Reshaping a Minibinder Against a Molybdopterin Synthase Sulfur Carrier Subunit

The starting design is a helical minibinder of 94 residues that rests its second and third helices on the molybdopterin synthase sulfur carrier subunit of an unclassified Sutterella. All structures and binding effects described here come from computation, and none is an experimental measurement.

Target sequence: MKIEVKYFALLREAVAVDSETIELEAAAATVNDVREKLCEDPSRRTAFETVKRIRAAVNGEMAPMTAEVKDGDVVAFFPPVTGG

Starting binder: SNRVTKEDVKKERKKLKKVVKKALKEEDLESFEEVVDKLGKAFEAAVLLYVRGDGPDYLKEIDKLYSKAQKIAKKGEYDKEFLKELLKVLEKYD

From helix 2, binder Phe43 and Val47 cover the target's strand residues Phe8 and Phe78, while Leu48, Val51 and the adjoining Arg52 lie along the target loop from Asn59 to Met62. Helix 3 meets the target's Ala9 and Leu10. Salt bridges join binder Arg3, Glu44, Asp63 and Lys71 to target Glu61, Arg55, Arg12 and Glu13, respectively. Each step makes substitutions in the parent, the best design so far, and is judged against it. The parent changes only when a variant ranks better.

Step 1. Asp37→Gln/Ser67→Pro leaves the ranking about level. Gln37 only grazes target Thr82, which the aspartate lay against. Proline cannot make serine's hydrogen bonds to the target's Leu10 backbone and Glu13, but it fits against both residues. Binder Asp63 gains contact with target Phe8 and Arg12, perhaps offsetting the losses.

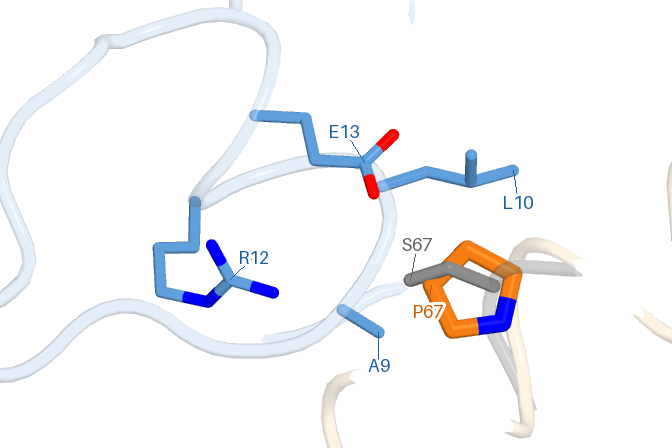
Ser67→Pro near target Ala9, Leu10 and Glu13, with the old side chain in gray, the new one in orange and target residues in blue. Only one of the repeated predictions is pictured each time, with dashes for its possible hydrogen bonds; some don't hold up in repeat predictions, and the text doesn't count them.

Step 2. With Val47→Trp/Leu59→Trp, the modelled interaction gets weaker. Both tryptophans keep contact with target Phe8, and Trp47 also reaches Ala9, but binder Phe43 loses target Phe78. Two bulky rings may crowd a patch that smaller side chains already fill.

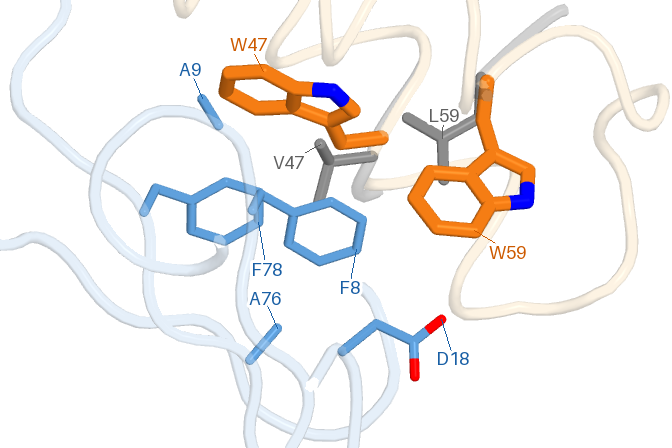
Val47→Trp/Leu59→Trp with target Phe8, Ala9 and Phe78.

Step 3. Phe43→Tyr/Arg52→His ranks worse. Tyr43 gains a hydrogen bond to the target's Ala9 backbone but gives up Phe78. His52 trades arginine's contact with target Gly60 for a hydrogen bond to the Asn59 backbone. Lost aromatic packing could outweigh the new bonds, although the two substitutions cannot be separated here.

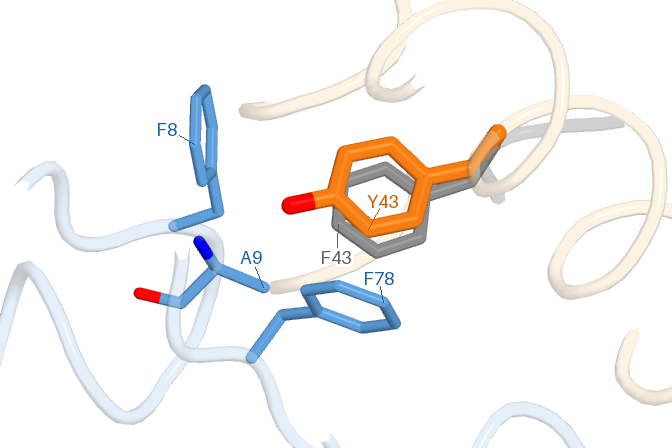
Phe43→Tyr beside target Phe8, Ala9 and Phe78.

Step 4. Glu44→Arg makes no clear difference to the ranking. The salt bridge to target Arg55 gives way to two neighbouring positive charges, while the longer side chain keeps target Met62 and reaches Val81. The added packing may compensate for the less favourable charge.

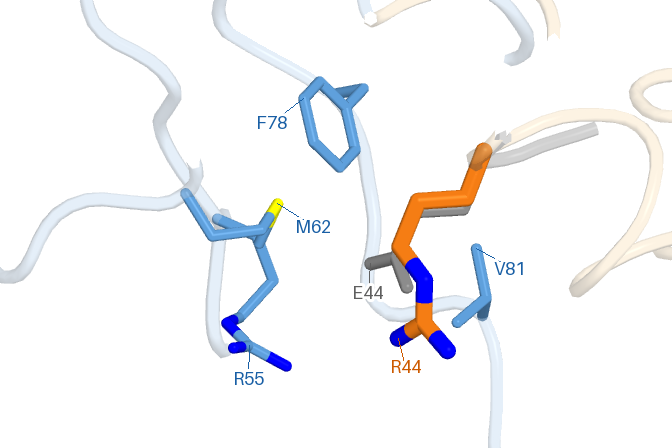
Glu44→Arg among target Arg55, Met62 and Val81.

Step 5. After Glu44→Tyr/Tyr50→Asn, the predicted interaction is weaker. Tyr44 lies against target Met62, Phe78 and Val81 and hydrogen-bonds to the backbone of Pro79 and Val81. However, the Arg55 salt bridge is gone, and Asn50 does not maintain the tyrosine's contact with target Phe8. Either loss could matter.

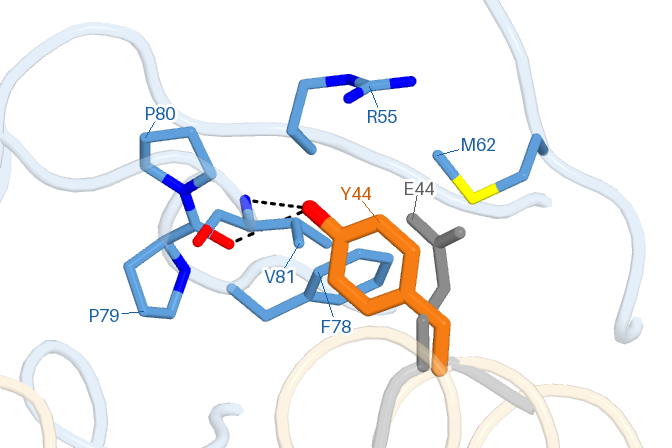
Glu44→Tyr with target Arg55, Met62, Phe78, Pro79 and Val81.

Step 6. Ser67→Tyr ranks below the parent. The ring touches target Ala9, Leu10 and Glu13 without making serine's hydrogen bonds, and binder Lys71 loses both Leu10 and its salt bridge to Glu13. Since the step 1 variant tolerates losing the serine's bonds, bulk that disturbs Lys71 is the likelier problem.

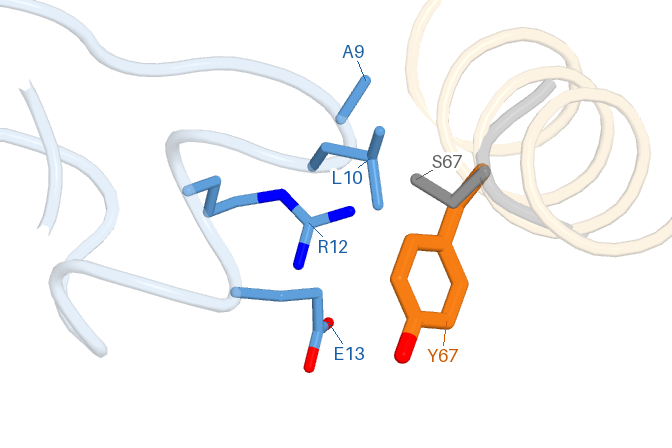
Ser67→Tyr next to target Ala9, Leu10 and Glu13.

Step 7. Lys41→Val/Glu44→Asp weakens the modelled interaction. Val41 loses lysine's faint contact with target Val81. The shorter Asp44 still pairs with target Arg55 but no longer reaches Met62, and binder Phe43 and Val47 both lose target Phe78. Keeping the salt bridge apparently does not make up for thinner hydrophobic packing.

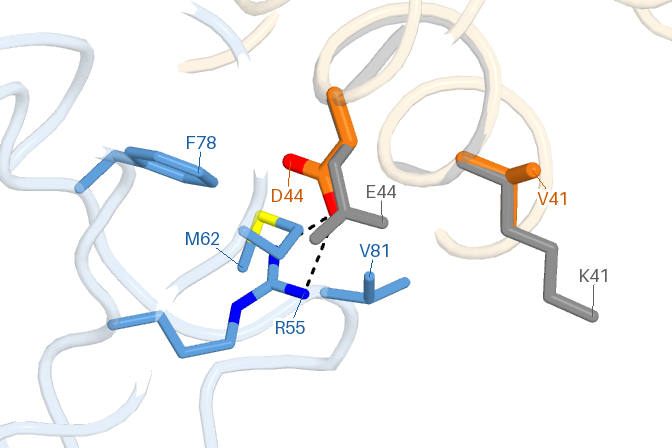
Lys41→Val/Glu44→Asp with target Arg55, Met62, Phe78 and Val81.

Step 8. Arg52→Asn/Asp57→Glu ranks better and becomes the parent. Asn52 leaves target Gly60 to sit against Asn59, and its short amide hydrogen-bonds to that residue's backbone. Binder Val51 shifts its contacts to target Lys6, making a hydrogen bond through its own backbone, while Tyr50 releases target Phe8. Position 57 has no steady contact before or after, so Asn52 is the more plausible cause, though it is not tested alone. His52 brings similar contacts in step 3, which casts further suspicion on Tyr43 there.

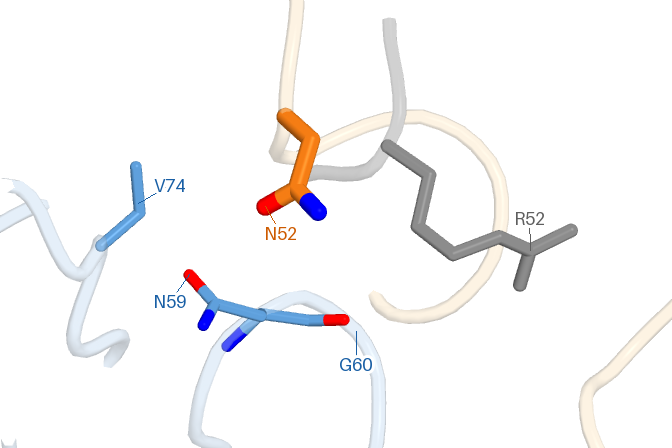
Arg52→Asn near target Asn59, Gly60 and Val74.

Step 9. With Gln70→Met/Lys71→Arg, the predicted interaction becomes much weaker. Locally little seems amiss: Met70 keeps target Leu10 and adds Pro79, and Arg71 preserves the Glu13 salt bridge. Across the interface, however, binder Val51 and Asn52 lose their hydrogen bonds to target Lys6 and Asn59, suggesting that the binder sits differently.

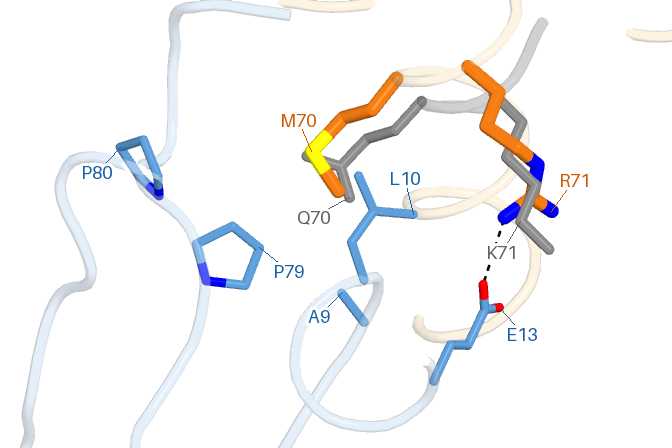
Gln70→Met/Lys71→Arg with target Leu10, Glu13 and Pro79.

Step 10. Lys41→Tyr ranks about the same as the parent. The ring settles against target Val81, which lysine only brushes, but extra contact from this peripheral position brings no evident benefit.

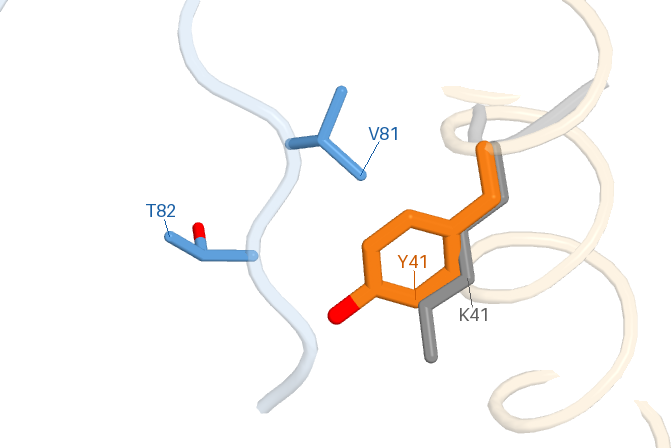
Lys41→Tyr beside target Val81 and Thr82.

Step 11. Lys41→Tyr/Lys71→Arg also leaves the ranking essentially unchanged. Tyr41 again meets target Val81, and arginine reproduces lysine's contacts with target Leu10 and Glu13. Comparison with step 10 shows that Arg71 is tolerated, which points to Met70, or its pairing with Arg71, as the difficulty in step 9.

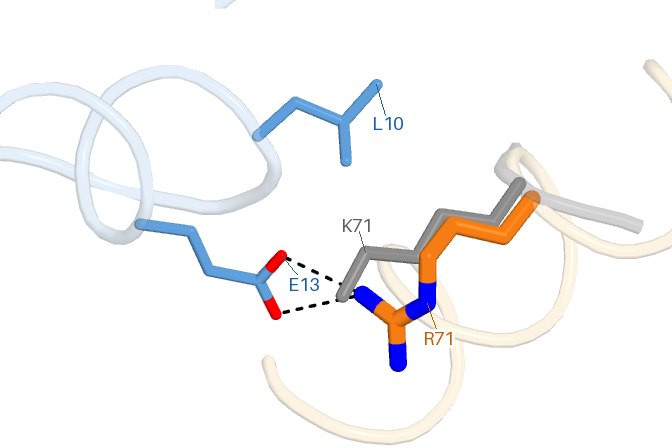
Lys71→Arg next to target Leu10 and Glu13.

Step 12. For Asn52→Gln/Glu91→Lys, the modelled interaction gets weaker. Position 91, in helix 4, has no lasting contact with the target in either form. Gln52, one methylene longer than asparagine, loses the hydrogen bond to target Asn59 and only skims that loop, while binder Val51 loses target Lys6 and Phe8. The length of the amide side chain probably matters.

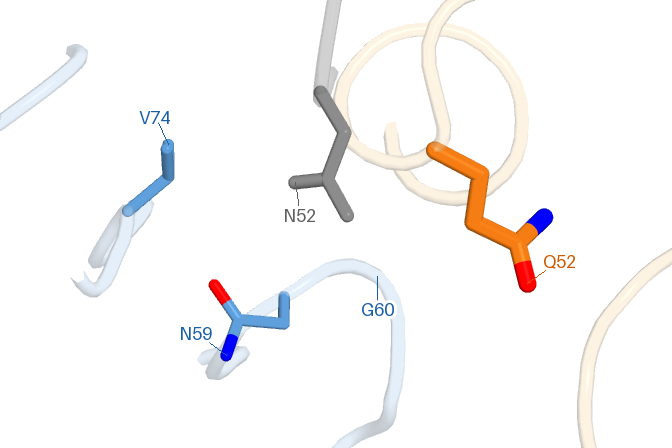
Asn52→Gln near target Asn59 and Gly60.

Step 13. Tyr66→Phe/Lys71→Arg strengthens the predicted interaction, and both substitutions are carried forward. Without its hydroxyl, residue 66 gives up hydrogen bonds to the backbone of target Pro80 and Val81 and instead nestles against Ala9 and Val81. Binder Phe43 now reaches Val81 too. Arg71 keeps the salt bridge to target Glu13 but leaves Leu10. Because Arg71 changes little in step 11, better nonpolar packing around Phe66 is the likelier source of the gain.

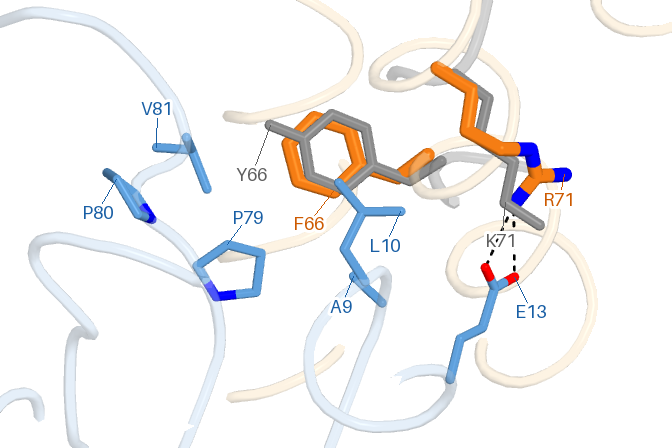
Tyr66→Phe/Lys71→Arg with target Ala9, Leu10, Glu13, Pro80 and Val81.

Step 14. Glu44→Val/Asp63→Tyr ranks far worse, and no reliable bound arrangement emerges, so the new contacts cannot be described. In the parent, the two acids pair with target Arg55 and Arg12, and Asp63 also hydrogen-bonds to the Ala9 backbone. Step 4 shows that the Arg55 salt bridge can be spared, making Asp63 the more suspect loss, though valine's short reach may contribute.

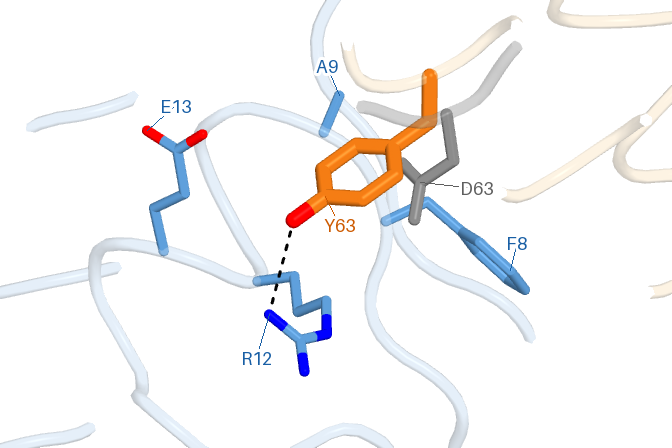
Asp63→Tyr with target Phe8, Ala9 and Arg12.

Step 15. Arg3→Ala/Phe43→Glu leaves the modelled interaction far weaker. Ala3 can form neither the salt bridge to target Glu61 nor the hydrogen bond to Asn59. Glu43 makes only slight contact with target Phe8 and Ala9 and none with Phe78 or Val81. Replacing a central aromatic ring with a charge is probably costly, but both substitutions remove contacts.

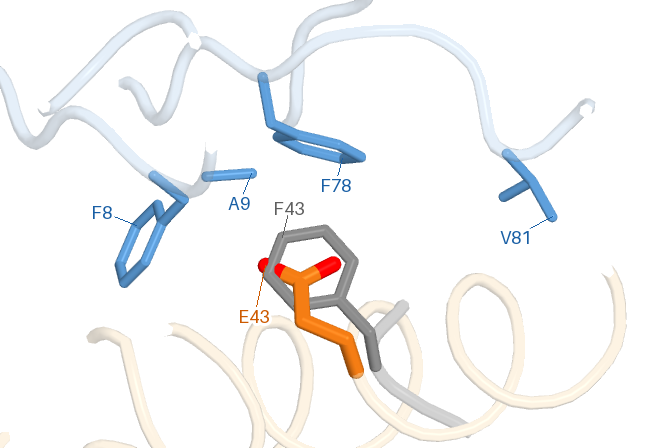
Phe43→Glu among target Phe8, Ala9, Phe78 and Val81.

Step 16. The variant Asn52→Gln/Phe66→Trp falls far below the parent. Gln52 hydrogen-bonds to the backbone of target Gly60 instead of Asn59, and binder Val51 again loses target Lys6. Trp66 keeps target Val81 but not Ala9, and binder Phe43 loses Val81. Both larger side chains appear to disturb the fit.

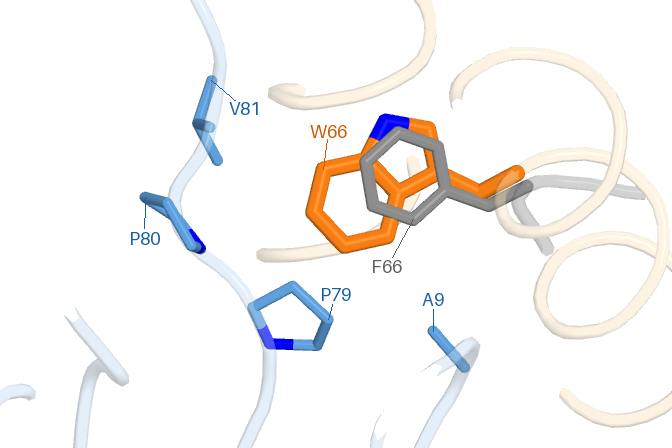
Phe66→Trp beside target Ala9, Pro80 and Val81.

Step 17. With Leu48→His/Phe66→Tyr, the predicted interaction weakens sharply. His48 keeps leucine's neighbours, target Gly60, Glu61 and Met62, and adds a hydrogen bond to the Gly60 backbone. Tyr66 bonds to the target's Val81 backbone in place of phenylalanine's packing. Binder Glu44 loses its salt bridge to target Arg55, and Ser67 its bond to Glu13. Polar groups may suit these sites poorly even when they find partners.

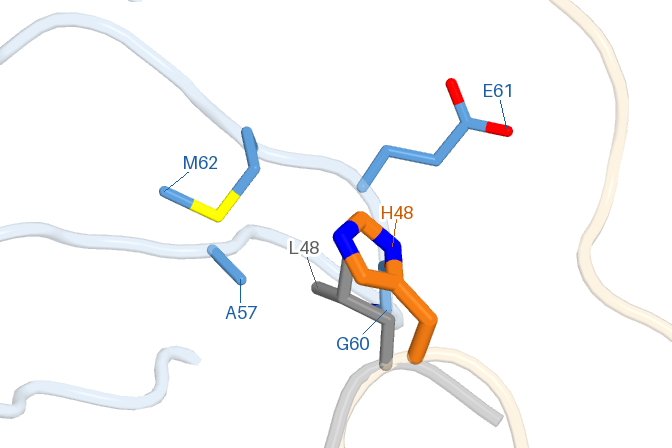
Leu48→His along target Gly60, Glu61 and Met62.

Step 18. Phe66→Met ranks worse. Methionine touches the same target residues, Ala9 and Val81, yet binder Phe43 and Glu44 lose Val81, and Val51 loses its hydrogen bond to target Lys6. This single substitution suggests that a rigid ring supports the surrounding contacts better than a flexible chain does.

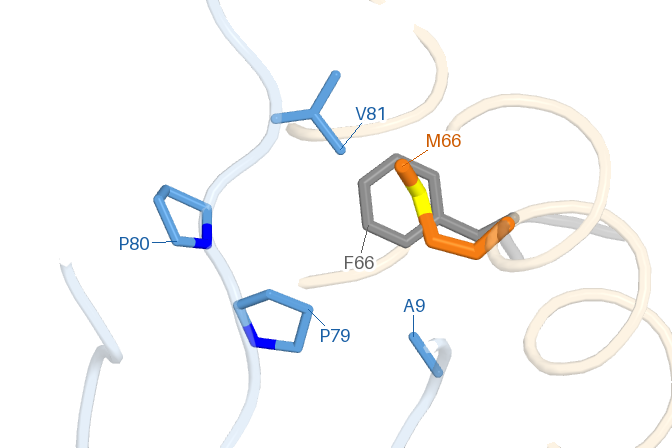
Phe66→Met next to target Ala9 and Val81.

Step 19. Glu44→Arg makes the modelled interaction stronger and is kept. Arg44 exchanges the salt bridge to target Arg55 for a nearby like charge, retains Val81 and adds Met62. These are the contacts it makes in step 4, where the ranking does not move, so they do not explain the difference. The substitution's value seems to depend on the changes accumulated since then.

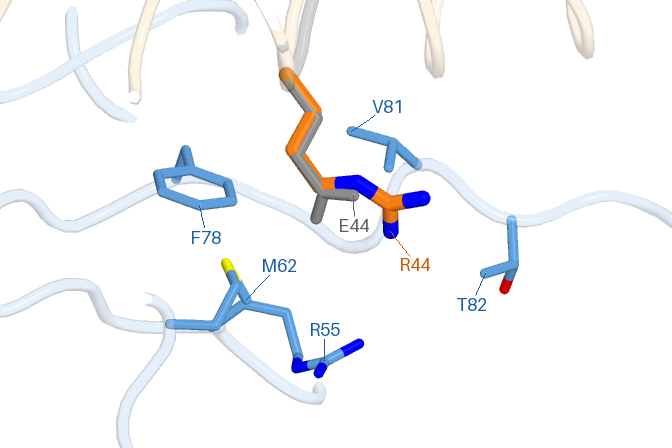
Glu44→Arg with target Arg55, Met62 and Val81.

The best design overall is the product of step 19, carrying Glu44→Arg/Arg52→Asn/Asp57→Glu/Tyr66→Phe/Lys71→Arg. It ranks far better than the start, and its interface is predicted with confidence.

Final binder: SNRVTKEDVKKERKKLKKVVKKALKEEDLESFEEVVDKLGKAFRAAVLLYVNGDGPEYLKEIDKLFSKAQRIAKKGEYDKEFLKELLKVLEKYD

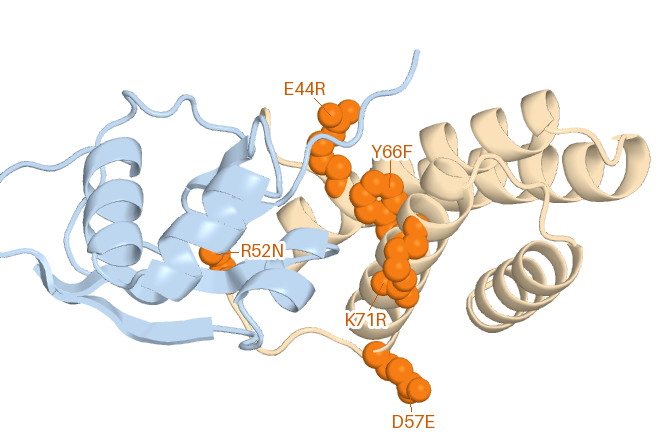
The whole final complex, with the target in pale blue, the binder in pale orange and side chains that differ from the start as orange spheres.

The predictions favor a closely fitted nonpolar centre over the target's Phe8, Ala9, Phe78 and Val81. On the binder, this means phenylalanine at 43 and 66, supported by moderately sized aliphatic residues: Val47 and Leu59 at target Phe8, and Leu48 at the loop from Gly60 to Met62. Variants that put tryptophan or polar groups in these positions fare worse, although most also carry a second substitution.

At the edges, the predictions favor short polar side chains. Binder Asn52 reaches the target's Asn59 backbone, with Val51 beside it engaging Lys6, while Asp63 pairs with Arg12 and Ser67 bonds to Leu10 and Glu13. Either lysine or arginine at 71 can meet target Glu13. Position 44 appears to benefit more from reaching target Met62 and Val81 than from pairing with Arg55, though arginine helps only in the later parent. Tyrosine at 67 and methionine at 66 are best avoided, as, less certainly, are glutamine at 52 and methionine at 70. An added hydrogen bond is seldom favored when it costs packing in the centre.